# Side-chain swaps in a nanobody against a DUF433 protein

The target was a DUF433 domain-containing protein from Alphaproteobacteria.

Target sequence: MLLLKRIVATPGVLGGKPRVDGTRVGVSHILAALAAGDTADEIVEALPWLSHDDIKAALLYGAYSAERPPVQAAE

Starting nanobody, numbered sequentially along the chain: QVQLQESGGGLVQSGGSLRLSCAASRNISSINWMGWYRQAPGNQRELVASITISGSTKYVDSVKGRFTISRDIAENTVYLQMNSLNPEDTAVYYCKGIQYENGILGSYWGKGTQVTVSS

Structure prediction before any mutation:
């Protein structure tokens, strides 16, 4: 199952940073909230348009990003 | 930036009641989620009760039927009514808020208030 399809990046939305598709909630914001001790349940209750799969997708995106070599911005 | 301040803690006899208050420095109608946590010595901090911006509530099983979370938007305050208290409810109680505004997700904690239930 490829949760990463839930994550999109669009020029002009959050400066092109990764976000949950259909929302303005950035991956970095979700990861920062989790790092601060917020639980996935709290985040989804606070933002009911998010699902638990969106939280998992943000985590997975972060994990993949941490394993990849730096991507050169040629585009 | 939201500041939260708890009050209403204290010493109470088993079977008694207390009402905790969490006053917010900003309009609570813009805070997406508010909750009460508690932490007893030697334990992890646990969520006790929560309320969302739409008014939906949740409780941990050990307090269901005894505790009630509520909001007063006009007073910018969230309450925790605690009835039928027992010594195992003894803890520092913390208020937490989660706000999503302008694409930014942030959380805020109060400093805590002590609740001590004597047998």
């Amino acid at each position: 199952m490829l949760l990463l399809k839930r994550i999109v990046a669009t020029p002009g939305v959050l400066g092109g940073k990764p976000r949950v598709d259909g929302t303005r909630v950035g991956v970095s914001h979700i990861l920062a909230a989790l790092a601060a001790g917020d639980t996935a349940d709290e985040i989804v209750e606070a933002l009911p348009w998010l699902s638990h799969d969106d939280i998992k997708a943000a985590l997975l995106y972060g994990a993949y990003s941490a394993e990849r070599p730096p991507v050169q911005a040629a585009e | 930036q939201v500041q939260l301040q708890e009050s209403g803690g204290g010493l109470v006899q088993s079977g008694g009641s207390l009402r905790l208050s969490c006053a917010a420095s900003r309009n609570i109608s813009s805070i997406n989620w508010m909750g009460w946590y508690r932490q007893a010595p030697g334990n992890q901090r646990e969520l006790v009760a929560s309320i969302t911006i739409s008014g939906s509530t949740k409780y941990v099983d050990s307090v269901k039927g005894r505790f009630t979370i509520s909001r007063d938007i006009a007073e910018n305050t969230v309450y925790l009514q605690m009835n039928s208290l027992n010594p195992e409810d003894t803890a520092v109680y913390y208020c937490k808020g989660i706000q999503y505004e302008n694409g930014i997700l942030g959380s805020y904690w109060g400093k805590g208030t002590q609740v001590t239930v004597s047998s």

Every structure and outcome described here came from computation, and none from measurement.

1. The first mutant changed lysine 96 to arginine and leucine 105 to isoleucine, both in the nanobody's CDR3 loop. Lys96 had formed salt bridges with the target's Asp38 and Glu42, while Leu105 had rested against Ala33, Ile43 and Leu47. The pair came out behind in the prediction, so the starting design remained the parent, the best design so far. No reliable pose emerged, and the loss could not be assigned to either swap.

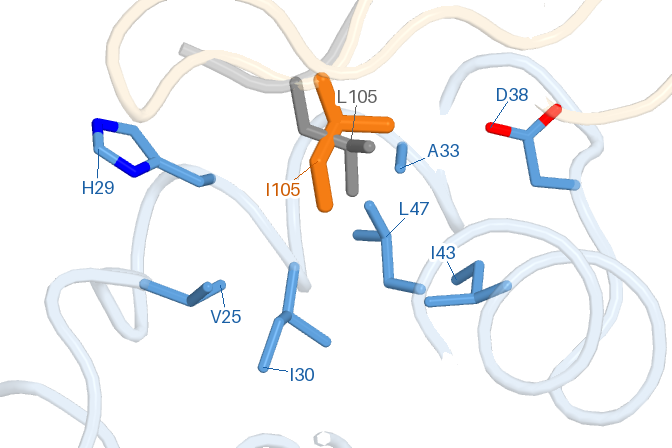
Leucine 105 to isoleucine, with the old side chain in gray, the new one in orange, and target residues including Ala33, Ile43 and Leu47 in blue. Only one of the repeated predictions is pictured each time, with dashes for its possible hydrogen bonds; the description keeps to bonds found in a majority of the models.

2. Next came serine 107 to tyrosine, at a CDR3 position hydrogen-bonded to the target's Asp38. The prediction put this mutant behind the parent, and it was dropped. Its placement was uncertain, though a bulky ring may have fitted poorly where a small hydroxyl had served.

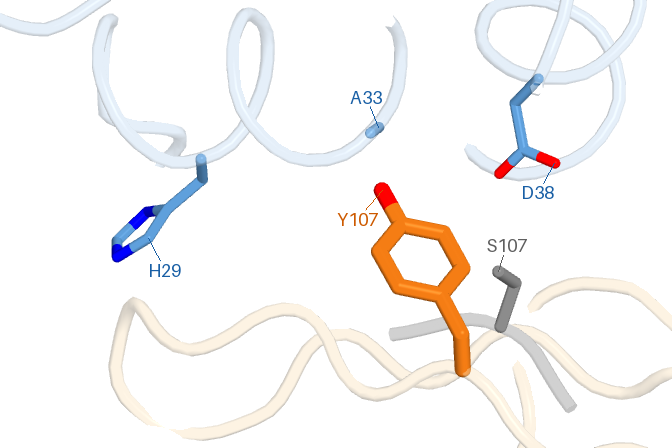
Serine 107 to tyrosine, beside the target's His29, Ala33 and Asp38.

3. Glycine 103 to aspartate added a side chain where CDR3 had made only a backbone hydrogen bond to the target's His29. This mutant came out far ahead and became the parent. Asp103 kept that bond, packed against the target's Leu14 and Arg24, and formed a salt bridge with Arg24. The nanobody's Leu105 also gained contact with His29. Pairing a carboxylate with the positive arginine probably explained much of the gain.

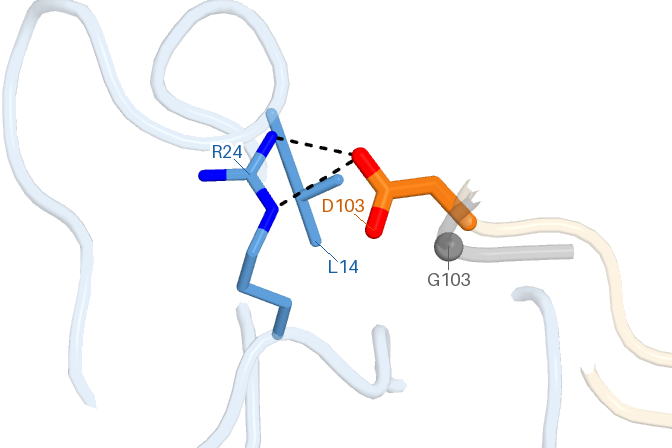
Glycine 103 to aspartate, with the target's Leu14 and Arg24.

4. In CDR1, tryptophan 33 to tyrosine replaced a ring that lay against the target's helical Glu42, Glu45 and Ala46 and hydrogen-bonded to Glu45. The swap came out ahead in the prediction and was carried forward. Tyr33 touched the same residues without the hydrogen bond. The smaller ring may have sat more comfortably on the helix, but the contacts alone did not explain the improvement.

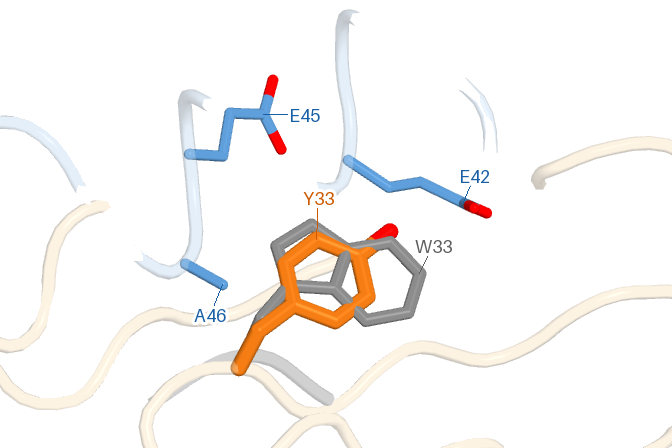
Tryptophan 33 to tyrosine, with the target's Glu42, Glu45 and Ala46.

5. Lysine 58 to asparagine altered a CDR2 residue that leaned on the target's Glu45 and formed a salt bridge with it. The mutant finished about level with the parent, which was retained. Asn58 only grazed Glu45, suggesting that the bridge contributed little, as is common for charge pairs exposed to water.

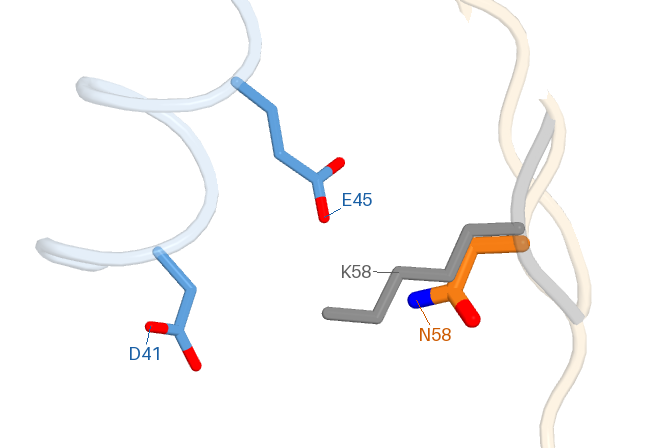
Lysine 58 to asparagine, near the target's Asp41 and Glu45.

6. Tyrosine 33 to isoleucine put a branched aliphatic group in place of the ring lying on the target's Glu42, Glu45 and Ala46. It fell far behind, and Tyr33 stayed. Ile33 reached Glu45 and Ala46 but not Glu42, and the nanobody's Thr52 lost its contact with Glu45. A flat ring seemed better able to span this stretch of helix.

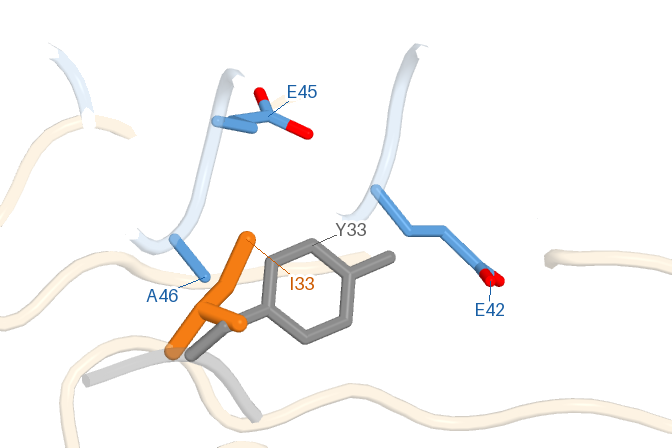
Tyrosine 33 to isoleucine, with the target's Glu42, Glu45 and Ala46.

7. This mutant combined tyrosine 100 to threonine with aspartate 103 to threonine in CDR3. Tyr100 had hydrogen-bonded to the backbone of the target's Arg24 and touched Val25, His29 and Leu47, while Asp103 had engaged Leu14, Arg24 and His29. The prediction left the pair far behind, and neither swap was kept. No dependable pose was found. Losing a ring and a salt bridge together was a plausible cause, but their shares could not be separated.

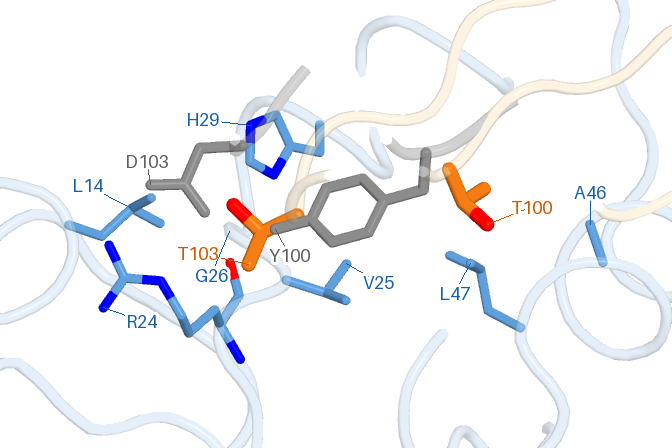
Tyrosine 100 to threonine and aspartate 103 to threonine, overlaid on the parent's pose near the target's Leu14, Arg24, His29 and Leu47.

8. Isoleucine 104 to proline changed a CDR3 residue that merely brushed the target's His29. The mutant came out far behind and was discarded. It could not be placed with confidence. Proline restricts the backbone, so it may have distorted the loop holding the neighboring Asp103 and Leu105.

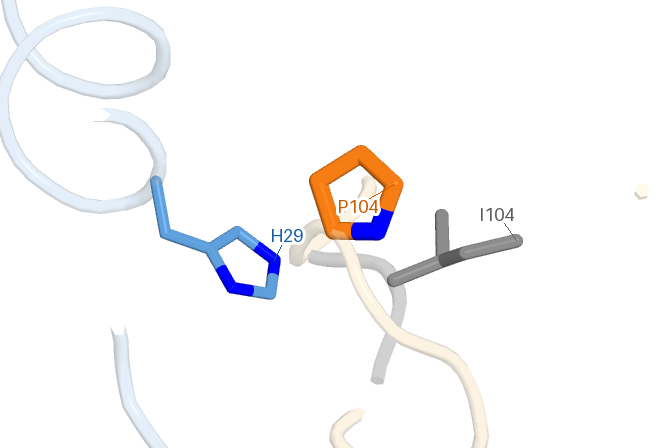
Isoleucine 104 to proline, beside the target's His29.

9. Tyrosine 100 to leucine exchanged the side chain that met the target's Val25, His29, Leu47 and Arg24 backbone. In the prediction, the parent stayed far ahead. Leu100 touched only Leu47 and Trp49. Nearby, the nanobody's Leu105 traded His29 for Ile43, and its Asp103 gained packing against Arg24. Hydrophobicity alone was apparently not enough without the reach of a ring.

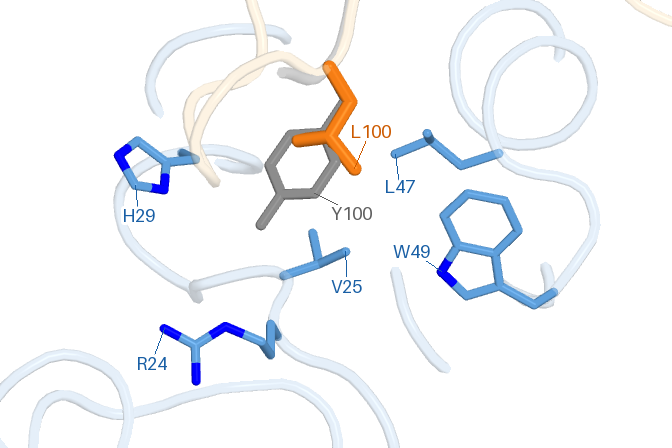
Tyrosine 100 to leucine, among the target's Arg24, Val25, His29, Leu47 and Trp49.

10. Isoleucine 53 to lysine in CDR2 was paired with tyrosine 100 to tryptophan. Ile53 had made no lasting contact, whereas Tyr100 had met the target's Arg24, Val25, His29 and Leu47. The mutant came out ahead, and both swaps passed into the new parent. Trp100 gave up the hydrogen bond but packed against all of those residues and Trp49 too, while Lys53 found no steady partner. The broader ring was the likelier contributor, although neither swap was tested alone.

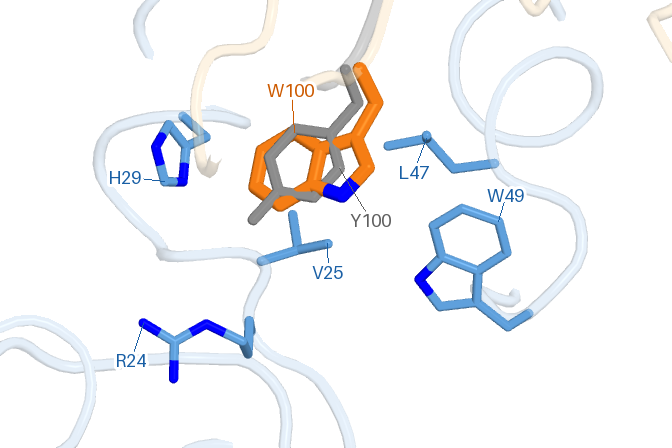
Tyrosine 100 to tryptophan, among the target's Arg24, Val25, His29, Leu47 and Trp49.

11. Tryptophan 100 to asparagine placed a small polar group where the indole had covered the target's Arg24, Val25, His29, Leu47 and Trp49. It landed far behind in the prediction, so Trp100 remained. Asn100 held only Leu47. Neighboring contacts shifted too: despite some gains, the nanobody's Asp103 lost Leu14 and its Leu105 lost His29. A large ring probably both covered this patch and positioned the loop.

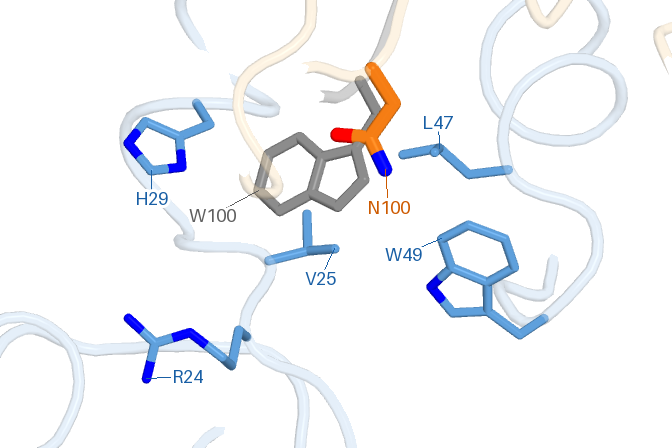
Tryptophan 100 to asparagine, among the target's Arg24, Val25, His29, Leu47 and Trp49.

12. Aspartate 103 to glycine restored the starting residue at a position that touched the target's Leu14, paired with Arg24 and hydrogen-bonded to His29. The reversal came out behind and was not kept. Only the backbone bond to His29 survived, supporting the idea that the aspartate side chain still helped alongside Trp100.

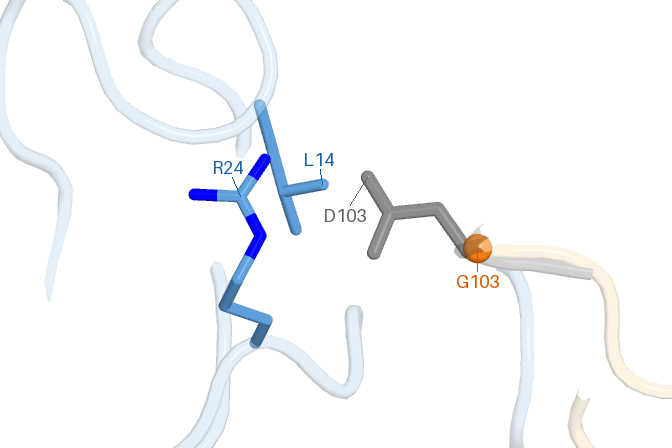
Aspartate 103 to glycine, with the target's Leu14 and Arg24.

13. Tyrosine 33 to glutamate replaced the ring on the target's Glu42, Glu45 and Ala46 with an acidic side chain. This mutant trailed far behind, leaving the parent unchanged. Glu33 touched Ala46 and hydrogen-bonded to its backbone, but sat close to the negative Glu45. Repulsion and lost packing likely outweighed the new bond.

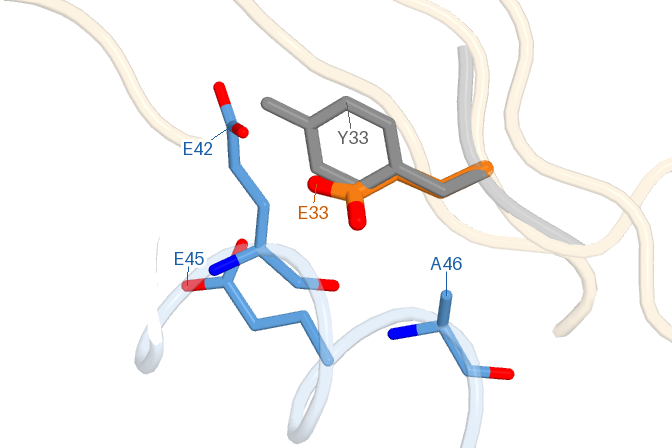
Tyrosine 33 to glutamate, with the target's Glu42, Glu45 and Ala46.

14. Asparagine 32 to proline came together with lysine 58 to tyrosine. Asn32, in CDR1, had rested on the target's Ala46 and hydrogen-bonded to its backbone, and Lys58 had paired with Glu45. The prediction placed the mutant far behind, and it was set aside. There was no trustworthy pose to inspect. Proline could not have donated the same hydrogen bond, but the bulk of Tyr58 might also have mattered.

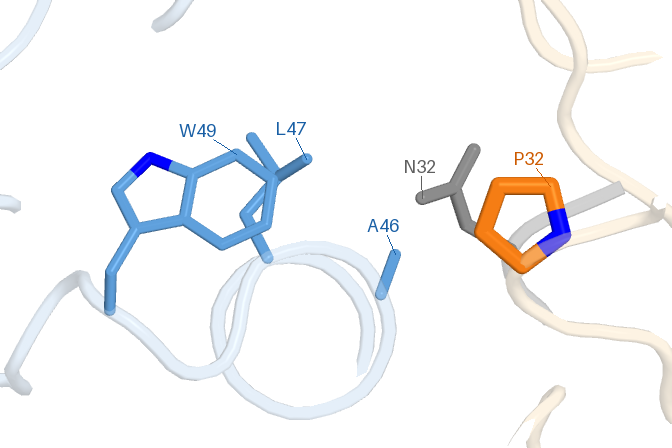
Asparagine 32 to proline, overlaid on the parent's pose near the target's Ala46, Leu47 and Trp49.

15. Asparagine 32 to tyrosine changed only the residue bonded to the backbone of the target's Ala46. It came out far behind, and Asn32 was retained. Tyr32 lay against Ala46 and Trp49 but made no such bond, which suggested that extra packing could not replace a well-placed amide.

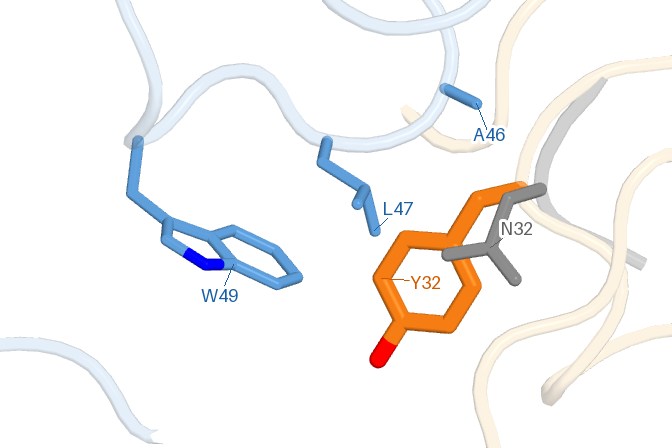
Asparagine 32 to tyrosine, near the target's Ala46, Leu47 and Trp49.

16. Serine 107 to threonine added a methyl group to the residue hydrogen-bonded to the target's Asp38. Mutant and parent were roughly even in the prediction, so Ser107 stayed. Thr107 preserved the bond and also packed against Asp38. Either small hydroxyl side chain seemed sufficient.

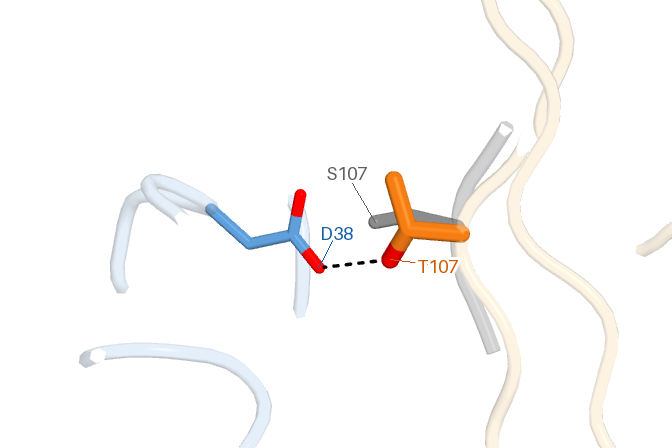
Serine 107 to threonine, beside the target's Asp38.

17. Isoleucine 98 to aspartate was combined with serine 107 to glycine in CDR3. Ile98 had nestled against the target's Glu42 and Ala46, and Ser107 had bonded to Asp38. The pair came out far behind and was dropped. No convincing pose was obtained. An acid facing Glu42, the missing hydroxyl, or both could have been responsible.

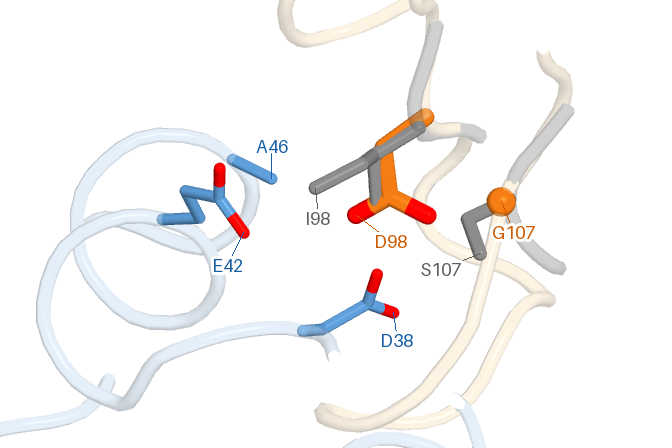
Isoleucine 98 to aspartate and serine 107 to glycine, overlaid on the parent's pose near the target's Asp38, Glu42 and Ala46.

The best design overall was mutant 10, which carried tryptophan 33 to tyrosine, isoleucine 53 to lysine, tyrosine 100 to tryptophan and glycine 103 to aspartate. It came out far ahead of the starting nanobody in the prediction, with a confidently modelled interface.

Final sequence: QVQLQESGGGLVQSGGSLRLSCAASRNISSINYMGWYRQAPGNQRELVASITKSGSTKYVDSVKGRFTISRDIAENTVYLQMNSLNPEDTAVYYCKGIQWENDILGSYWGKGTQVTVSS

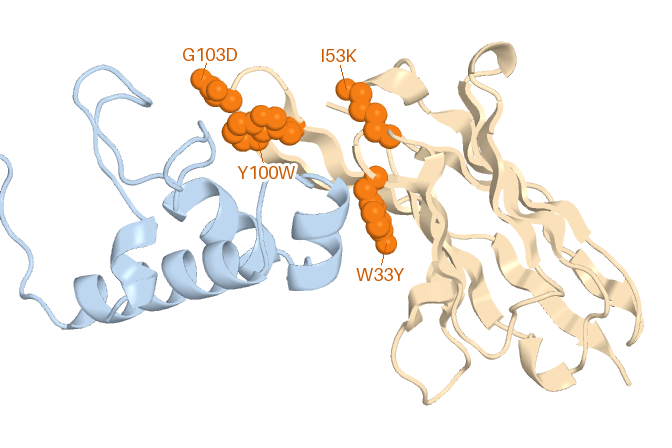
The whole final complex, with the target in pale blue, the nanobody in pale orange, and side chains that differ from the start as orange spheres.

Against this target, the predictions favored aromatic rings at two binder positions: tyrosine at 33, across the helix bearing Glu42, Glu45 and Ala46, and a large ring at 100, where tryptophan covered Arg24, Val25, His29, Leu47 and Trp49. They also favored aspartate at 103 opposite Arg24, asparagine at 32 for the Ala46 backbone, and serine or threonine at 107 for Asp38. The best design kept its own Tyr37 and Lys96 as partners for the target's acids, and Ile98 and Leu105 for packing, though none was tested alone. The salt bridge from binder position 58 appeared dispensable. The predictions disfavored nonaromatic residues at 33 or 100, especially an acid at 33 facing the target's glutamates, as well as tyrosine at 32 or 107 and proline at 104.